# Mutating a nanobody against sporulation initiation phosphotransferase F

The target was sporulation initiation phosphotransferase F from Halobacillus: MTNRILIVDDQPGIRLLLEEILKTEGYETICAKTGREACDLVEAHDLDLIIMDYNLPVMHGREVLHYLEEMDFHSSVIIITGASKDSMEKEADYSFVTDIITKPFDIHNLKEMVNGTLIHSRS

The starting nanobody, numbered sequentially along its chain, was: QVQLVESGGGLVQPGGRLRLSCAASGFDISRFAMQWYRQSPGTERELVAAIFAFTGALDYGDSVKGRFTISRDNAKTTVYLEMNSLKPEDTATYYCSARRGRVHYWGRGTQVTVSS

Structure prediction before any mutation:
Amino acid sequence: MTNRILIVDDQPGIRLLLEEILKTEGYETICAKTGREACDLVEAHDLDLIIMDYNLPVMHGREVLHYLEEMDFHSSVIIITGASKDSMEKEADYSFVTDIITKPFDIHNLKEMVNGTLIHSRS
Amino acid sequence: QVQLVESGGGLVQPGGRLRLSCAASGFDISRFAMQWYRQSPGTERELVAAIFAFTGALDYGDSVKGRFTISRDNAKTTVYLEMNSLKPEDTATYYCSARRGRVHYWGRGTQVTVSS
Repeated sequence: MTNRILIVDDQPGIRLLLEEILKTEGYETICAKTGREACDLVEAHDLDLIIMDYNLPVMHGREVLHYLEEMDFHSSVIIITGASKDSMEKEADYSFVTDIITKPFDIHNLKEMVNGTLIHSRS
Repeated sequence: QVQLVESGGGLVQPGGRLRLSCAASGFDISRFAMQWYRQSPGTERELVAAIFAFTGALDYGDSVKGRFTISRDNAKTTVYLEMNSLKPEDTATYYCSARRGRVHYWGRGTQVTVSS
């Protein structure tokens, strides 16, 4: 049984990096370039985790979070942001947002966070 | 309570046309991605077509692009699959499905047979 992770980032280098890292950890990955794409993929797949850049073109991460709430998303979201954690207080209030990571971030810490999140969500 | 009932299947000659319908009840189809899948004996179900709830975007399996069209009528709570230029390879049981993340409903299927 393999956990499926959606990676949402408009930068192709970031998507490729995260995809490679998470596949090496044994996860299945799907990528989206925009918030609109992310919402379509959330509809079409049973996702265990979303890792999402907050500042997305076309449809902002704030709007994606609202949509996830409306559809009663039952899994976890990790937000990646260039902003301070203090500016993200409202986003942290969503029950499915389990972590917020500021840029730049340590890949080692990201792996541990993902592994820890998915171990807890399996029970 | 929730039901998806497919109709419109049958026997058709190669190059023929069919229109499948999926009547939905017990839920709001406008909030679901609506999909058609098909399955031949001994194979896994494969996605044929999808129409997404949020964007309205359409997705098709490679083997049916340009030949099949999915659509929906929310007022009639019905989803359609227009199938043109049918080939023997399209022979399968066709299933309507409705998906909203983890929630996934299936119909019972309707048989399409493409044969001389």

Nothing was measured in the lab: the structures were predicted, and each outcome was judged by how a model scored the interface.

## CDR2 and CDR3 along the helix carrying target D40 and E43

The first mutant, A57S in CDR2, raised computed binding. The alanine had only grazed target D40, whereas the serine hydrogen-bonded to it. A small hydroxyl group is a natural partner for a carboxylate, which probably explained the gain. This mutant became the parent sequence.

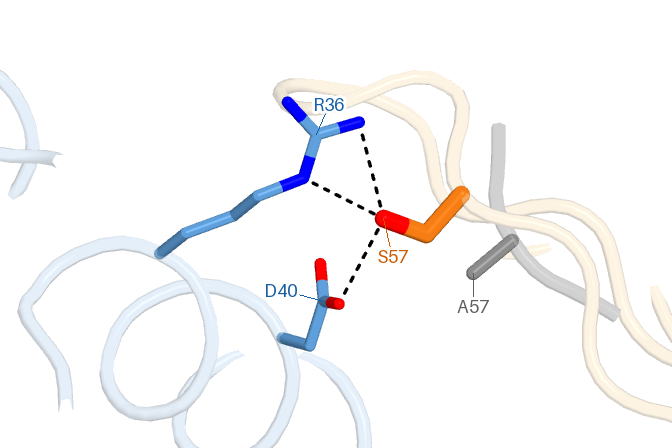
A57S near target R36 and D40, with the old side chain in gray, the new one in orange and target residues in blue. Each close-up shows one of several predicted models, with close polar atoms joined by dashes; a bond that most other predictions lack is treated as absent in the text.

With G101N+R102F in CDR3, computed binding fell sharply. Binder G101 had made a backbone-to-backbone hydrogen bond with target E43, while binder R102 lay against target D46 and H74 and hydrogen-bonded to the histidine. The mutant could not be placed reliably. Losing either the flexible glycine or the positive charge beside an aspartate might have been responsible.

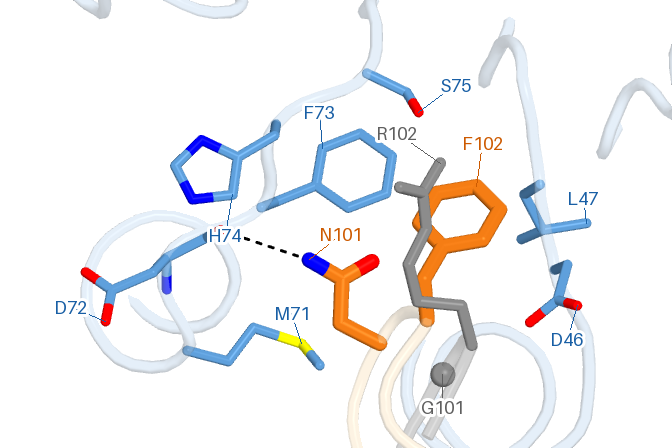
G101N+R102F beside target D46, H74 and S75.

T55L, in CDR2, was far inferior by the score. The threonine had rested against target R36 and D40, hydrogen-bonding to the former through its backbone and to the latter through its side chain. Leucine is larger and has no hydroxyl to offer the aspartate, which may be why no dependable complex emerged.

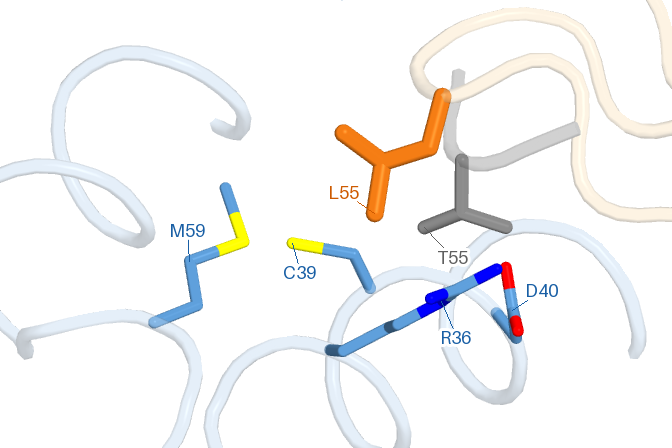
T55L with target R36, C39, D40 and M59.

F52R, in the same loop, sent computed binding steeply down. The phenylalanine ring had covered target D40 and A44, and with arginine the binding geometry became uncertain. Despite the acidic surroundings, this spot seemed to suit a flat, nonpolar surface better than a flexible cation.

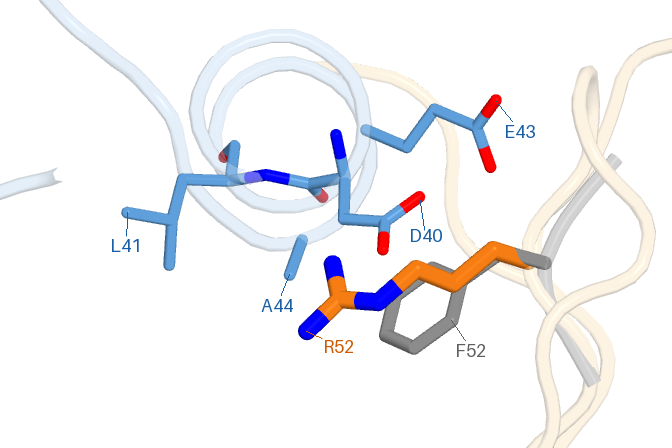
F52R, laid onto the parent's pose, near target D40, E43 and A44.

## CDR1 and its neighboring loops

A33N+S57Y changed CDR1 and CDR2 together and proved much inferior to the parent sequence by the score. Binder A33 had been in light contact with target E43, and binder S57 had supplied the new hydrogen bond to target D40. Both replacements added bulk, but without a trustworthy model of the complex, crowding at either site remained a guess.

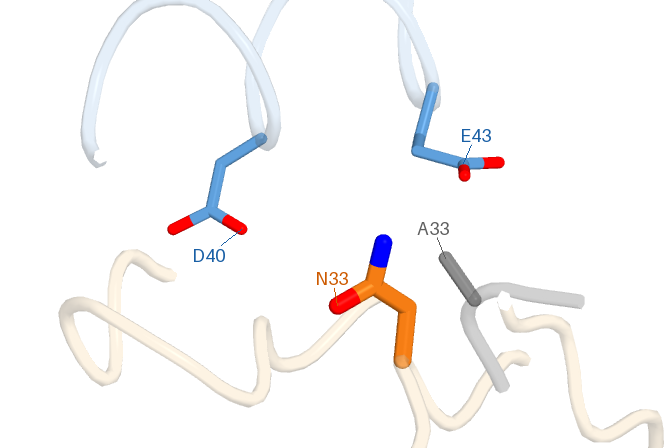
A33N next to target D40 and E43.

For R31S+G101K, in CDR1 and CDR3, computed binding dropped a long way. Binder R31 had only skimmed target E70, whereas the glycine had been bonded to the backbone of target E43. That made the lysine the likelier culprit, although the mutant had no well-defined placement and the mutations were not separated.

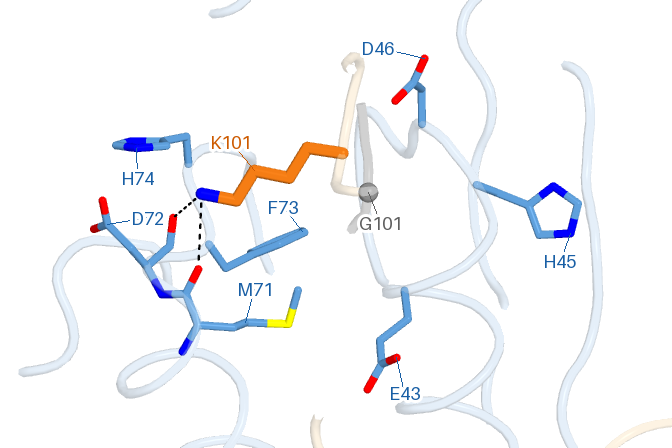
G101K among target E43, H45, D46 and H74.

S57K lowered computed binding. The serine's hydrogen bond to target D40 gave way to a glancing contact from the lysine. Opposite charges could in principle have paired, but no salt bridge appeared, perhaps because the long side chain was poorly placed for an acid that serine could already reach.

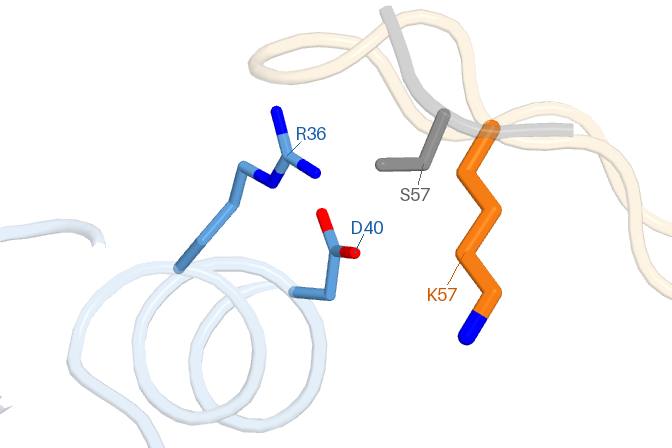
S57K beside target R36 and D40.

The CDR2 pair A53R+T55A came out far inferior by the score. In the parent sequence, the backbone of binder A53 had hydrogen-bonded to target E43, and binder T55 had engaged target R36 and D40. The mutant put a large residue at the first site and removed the hydroxyl from the second. Either could have left the model unable to settle on a complex.

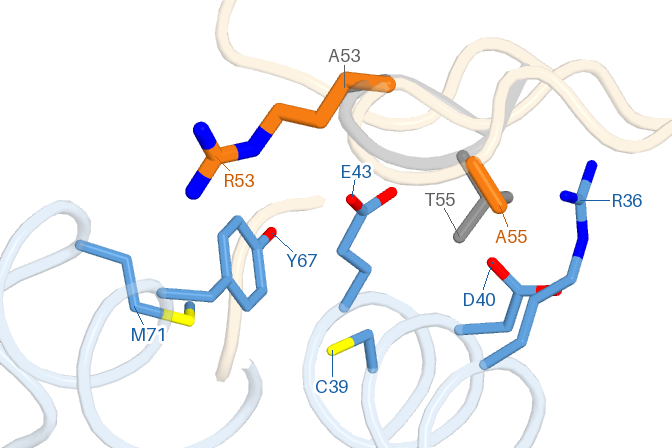
A53R+T55A, superimposed on the parent's pose, with target R36, D40 and E43.

With A33G in CDR1, computed binding went up. The contacts did not explain this: glycine brushed target E43 just as alanine had, and binder S57 actually lost its hydrogen bond to target D40. The parent sequence now carried A33G+A57S.

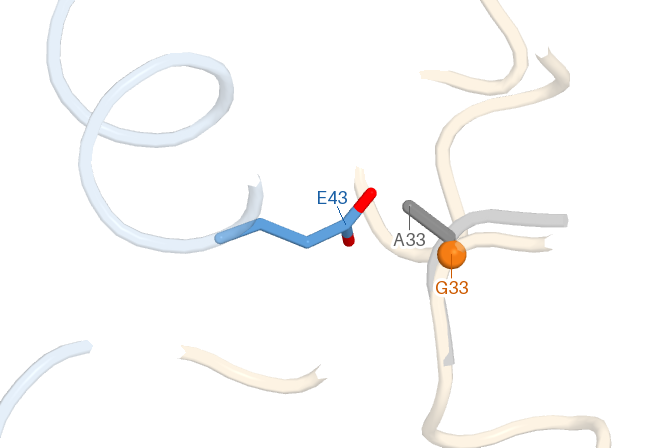
A33G alongside target E43.

G33R+F54V brought computed binding down heavily. Binder F54, in CDR2, had sat against a largely hydrophobic patch formed by target C39, M59 and Y67. Valine may have been too short to cover it, or arginine may have fitted badly where glycine had approached target E43. The predicted arrangement was too uncertain to tell.

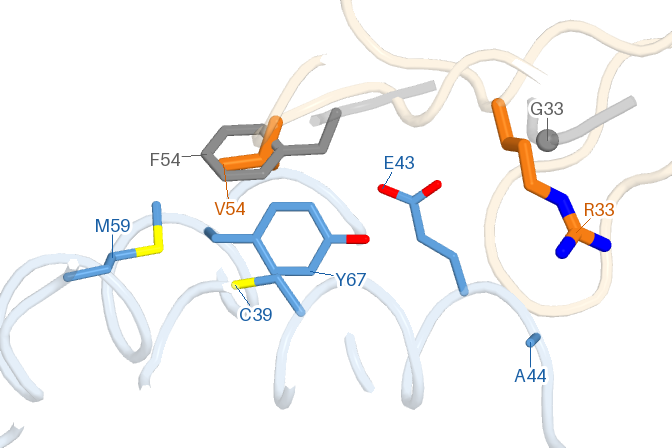
G33R+F54V with target C39, E43, A44, M59 and Y67.

## The CDR3 edge and the center of the interface

R31I+R99Q, in CDR1 and CDR3, was superior by the score. Binder R31 had made marginal contact with target E70, and isoleucine found no consistent partner. Glutamine at 99 kept the arginine's contact with target A44 and the hydrogen bond to its backbone, but no longer leaned on target H45. Binder R100 also lost its bond to the backbone of target E70. These losses offered no explanation for the gain, and neither mutation could be credited alone. Both joined the parent sequence.

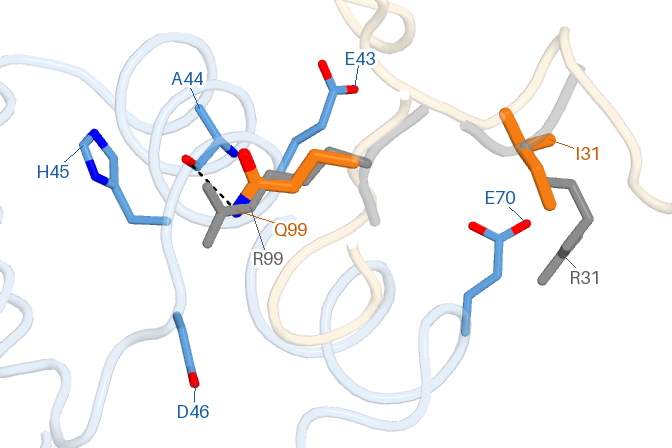
R31I+R99Q near target A44, H45 and E70.

Under F54L+G101Y, computed binding plunged, and the nanobody's position became unreliable. Both original residues had made backbone hydrogen bonds to target E43, and the phenylalanine had also covered target C39, M59 and Y67. Leucine preserved the hydrophobic character, so suspicion fell more on the tyrosine, which put a large ring where there had been no side chain.

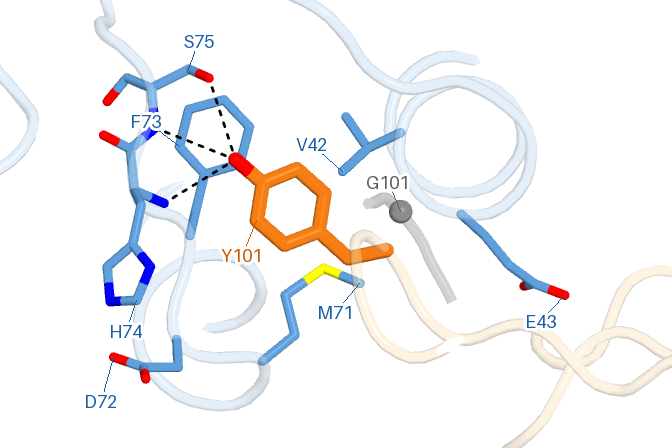
G101Y near target V42, E43, M71 and H74.

By the score, the CDR3 mutant R100H was far inferior. Histidine lay against target M71 just as arginine had, so the contacts left the drop unexplained. Arginine's reach or its positive charge may have mattered on this acidic face of the target.

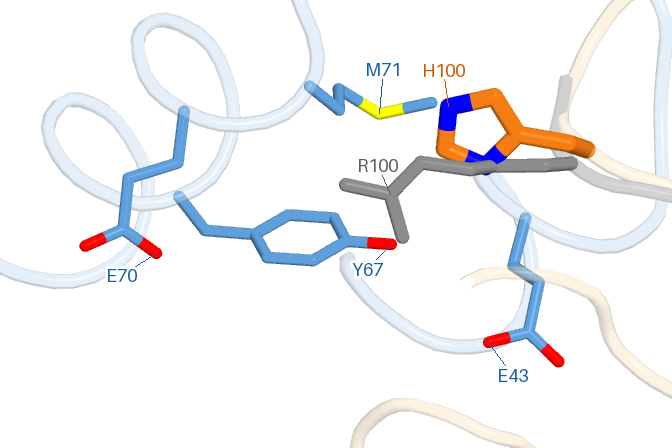
R100H with target E43, Y67, E70 and M71.

## CDR1 and CDR2 over the target helix

G33N+A53V caused a large fall in computed binding. Both binder positions had faced target E43, the glycine touching it lightly and the alanine bonding to it through the backbone. No convincing complex was predicted. A branched valine might have crowded that bond, although asparagine at 33 had now appeared in two poor mutants and could also have contributed.

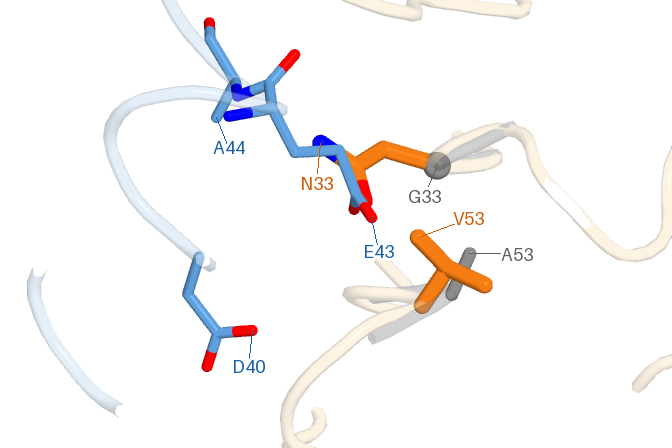
G33N+A53V, overlaid on the parent's pose, beside target D40, E43 and A44.

T55H was inferior to the parent sequence by the score. Like threonine, histidine nestled against target R36 and D40 and hydrogen-bonded to the aspartate, so no lost contact accounted for the decline. It cost less than leucine had, suggesting that hydrogen bonding mattered here and that the compact threonine provided it with a better fit.

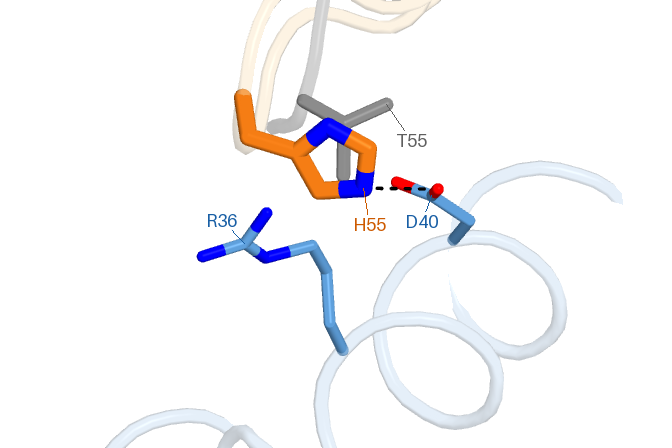
T55H next to target R36 and D40.

A53L took computed binding far down. The backbone hydrogen bond to target E43 survived, but neighboring binder F52 traded its contact with target E43 for one with target A44. The extra bulk may have nudged CDR2, a reading consistent with the earlier pairs that put arginine or valine at 53.

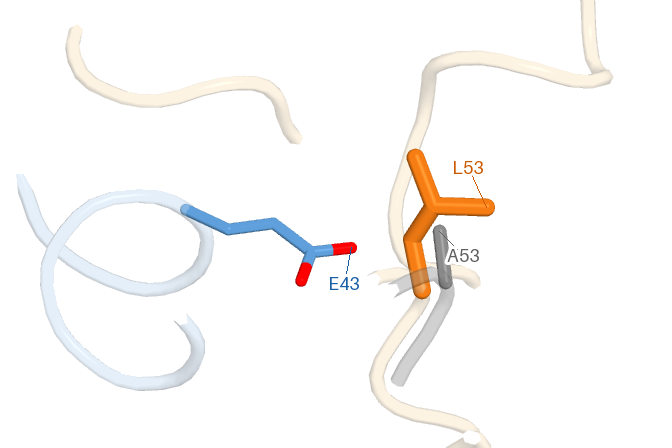
A53L beside target E43.

Next came F54G+T55R, which was greatly inferior by the score and could not be positioned with any certainty. Glycine removed the whole side chain that had met target C39, M59 and Y67, while arginine replaced the threonine bonded to target D40. Two adjacent CDR2 contacts were disturbed at once, so their shares of the loss were unknown.

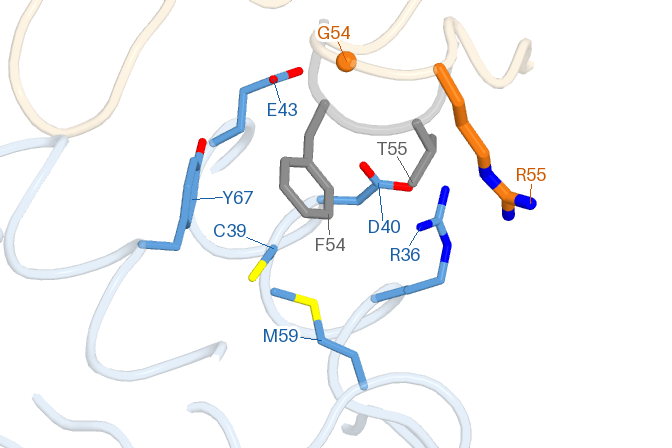
F54G+T55R, laid onto the parent's pose, with target R36, C39, D40, M59 and Y67.

With G33L+F54L, computed binding rose. Where glycine had scarcely reached target E43, binder L33 now rested on both E43 and A44 of the target. Binder L54 kept the phenylalanine's contacts with target C39, M59 and Y67, along with the backbone bond to target E43. Two hydrogen bonds also returned, from binder S57 to target D40 and from binder R100 to the backbone of target E70.

The added packing at 33 was a plausible source of the gain, though neither mutation was tried alone. Position 54 evidently did not need a ring in this setting, which strengthened the suspicion about tyrosine in F54L+G101Y. Both leucines entered the parent sequence.

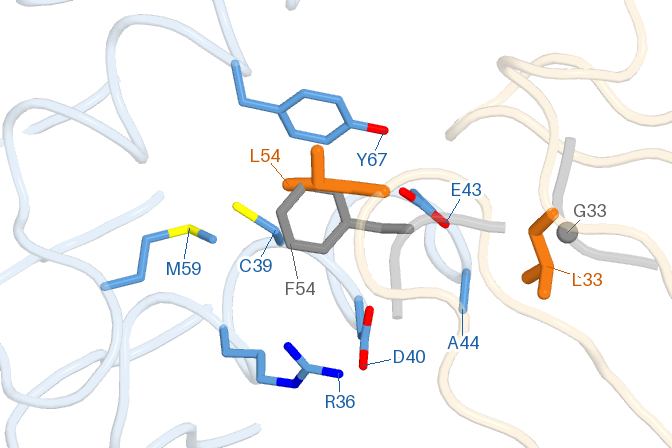
G33L+F54L among target C39, E43, A44, M59 and Y67.

## The CDR3 backbone at target E43

G101D drove computed binding sharply down, and the parent sequence was kept. The glycine had bonded backbone to backbone with target E43, whereas the mutant gave no reliable complex. Repulsion from that glutamate was possible, but pairs containing asparagine, lysine or tyrosine here had also fared very badly. A need for glycine's small size or backbone freedom would fit all of them.

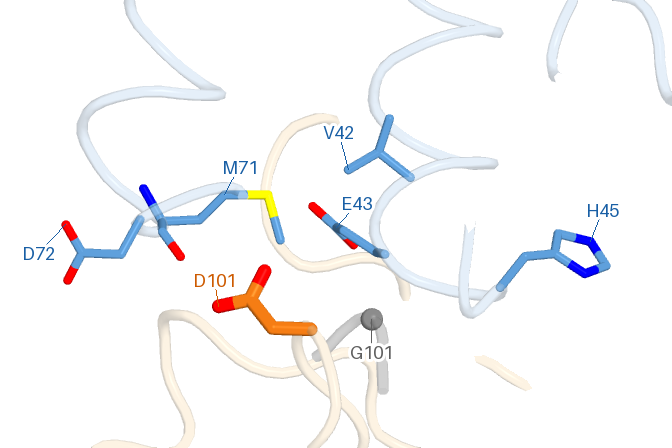
G101D, superimposed on the parent's pose, near target V42, E43 and H45.

## The interface as a whole

The best design carried R31I+A33L+F54L+A57S+R99Q. It was far superior to the start by the score, and its interface was predicted with confidence.

Its sequence was: QVQLVESGGGLVQPGGRLRLSCAASGFDISIFLMQWYRQSPGTERELVAAIFALTGSLDYGDSVKGRFTISRDNAKTTVYLEMNSLKPEDTATYYCSAQRGRVHYWGRGTQVTVSS

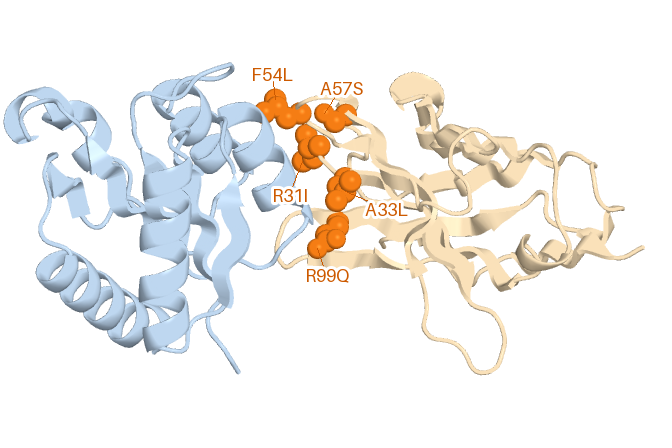
The final complex, with the target in pale blue, the binder in pale orange and the side chains that differ from the start as orange spheres.

The predictions favored a binder whose backbone lay close to target E43, hydrogen-bonding to it from positions 53, 54 and 101, with alanine at 53 and glycine at 101. Around that center they favored hydrophobic side chains: phenylalanine at 52 over target D40 and E43, and, as a pair, leucine at 33 against target E43 and A44 and leucine at 54 against target C39, M59 and Y67. Target D40 was best served by short hydroxyl residues, threonine at 55 and serine at 57.

In CDR3, the preferred design had glutamine at 99 bonded to the backbone of target A44, arginine at 100 reaching target E70 and M71, and arginine at 102 forming a salt bridge with target D46 and a hydrogen bond with target H74.

The predictions argued against a side chain at 101, extra bulk at 53, and replacing binder T55 or R100. They also gave no support to adding positive charge simply because the surface was acidic: every mutant that introduced an arginine or lysine lowered computed binding.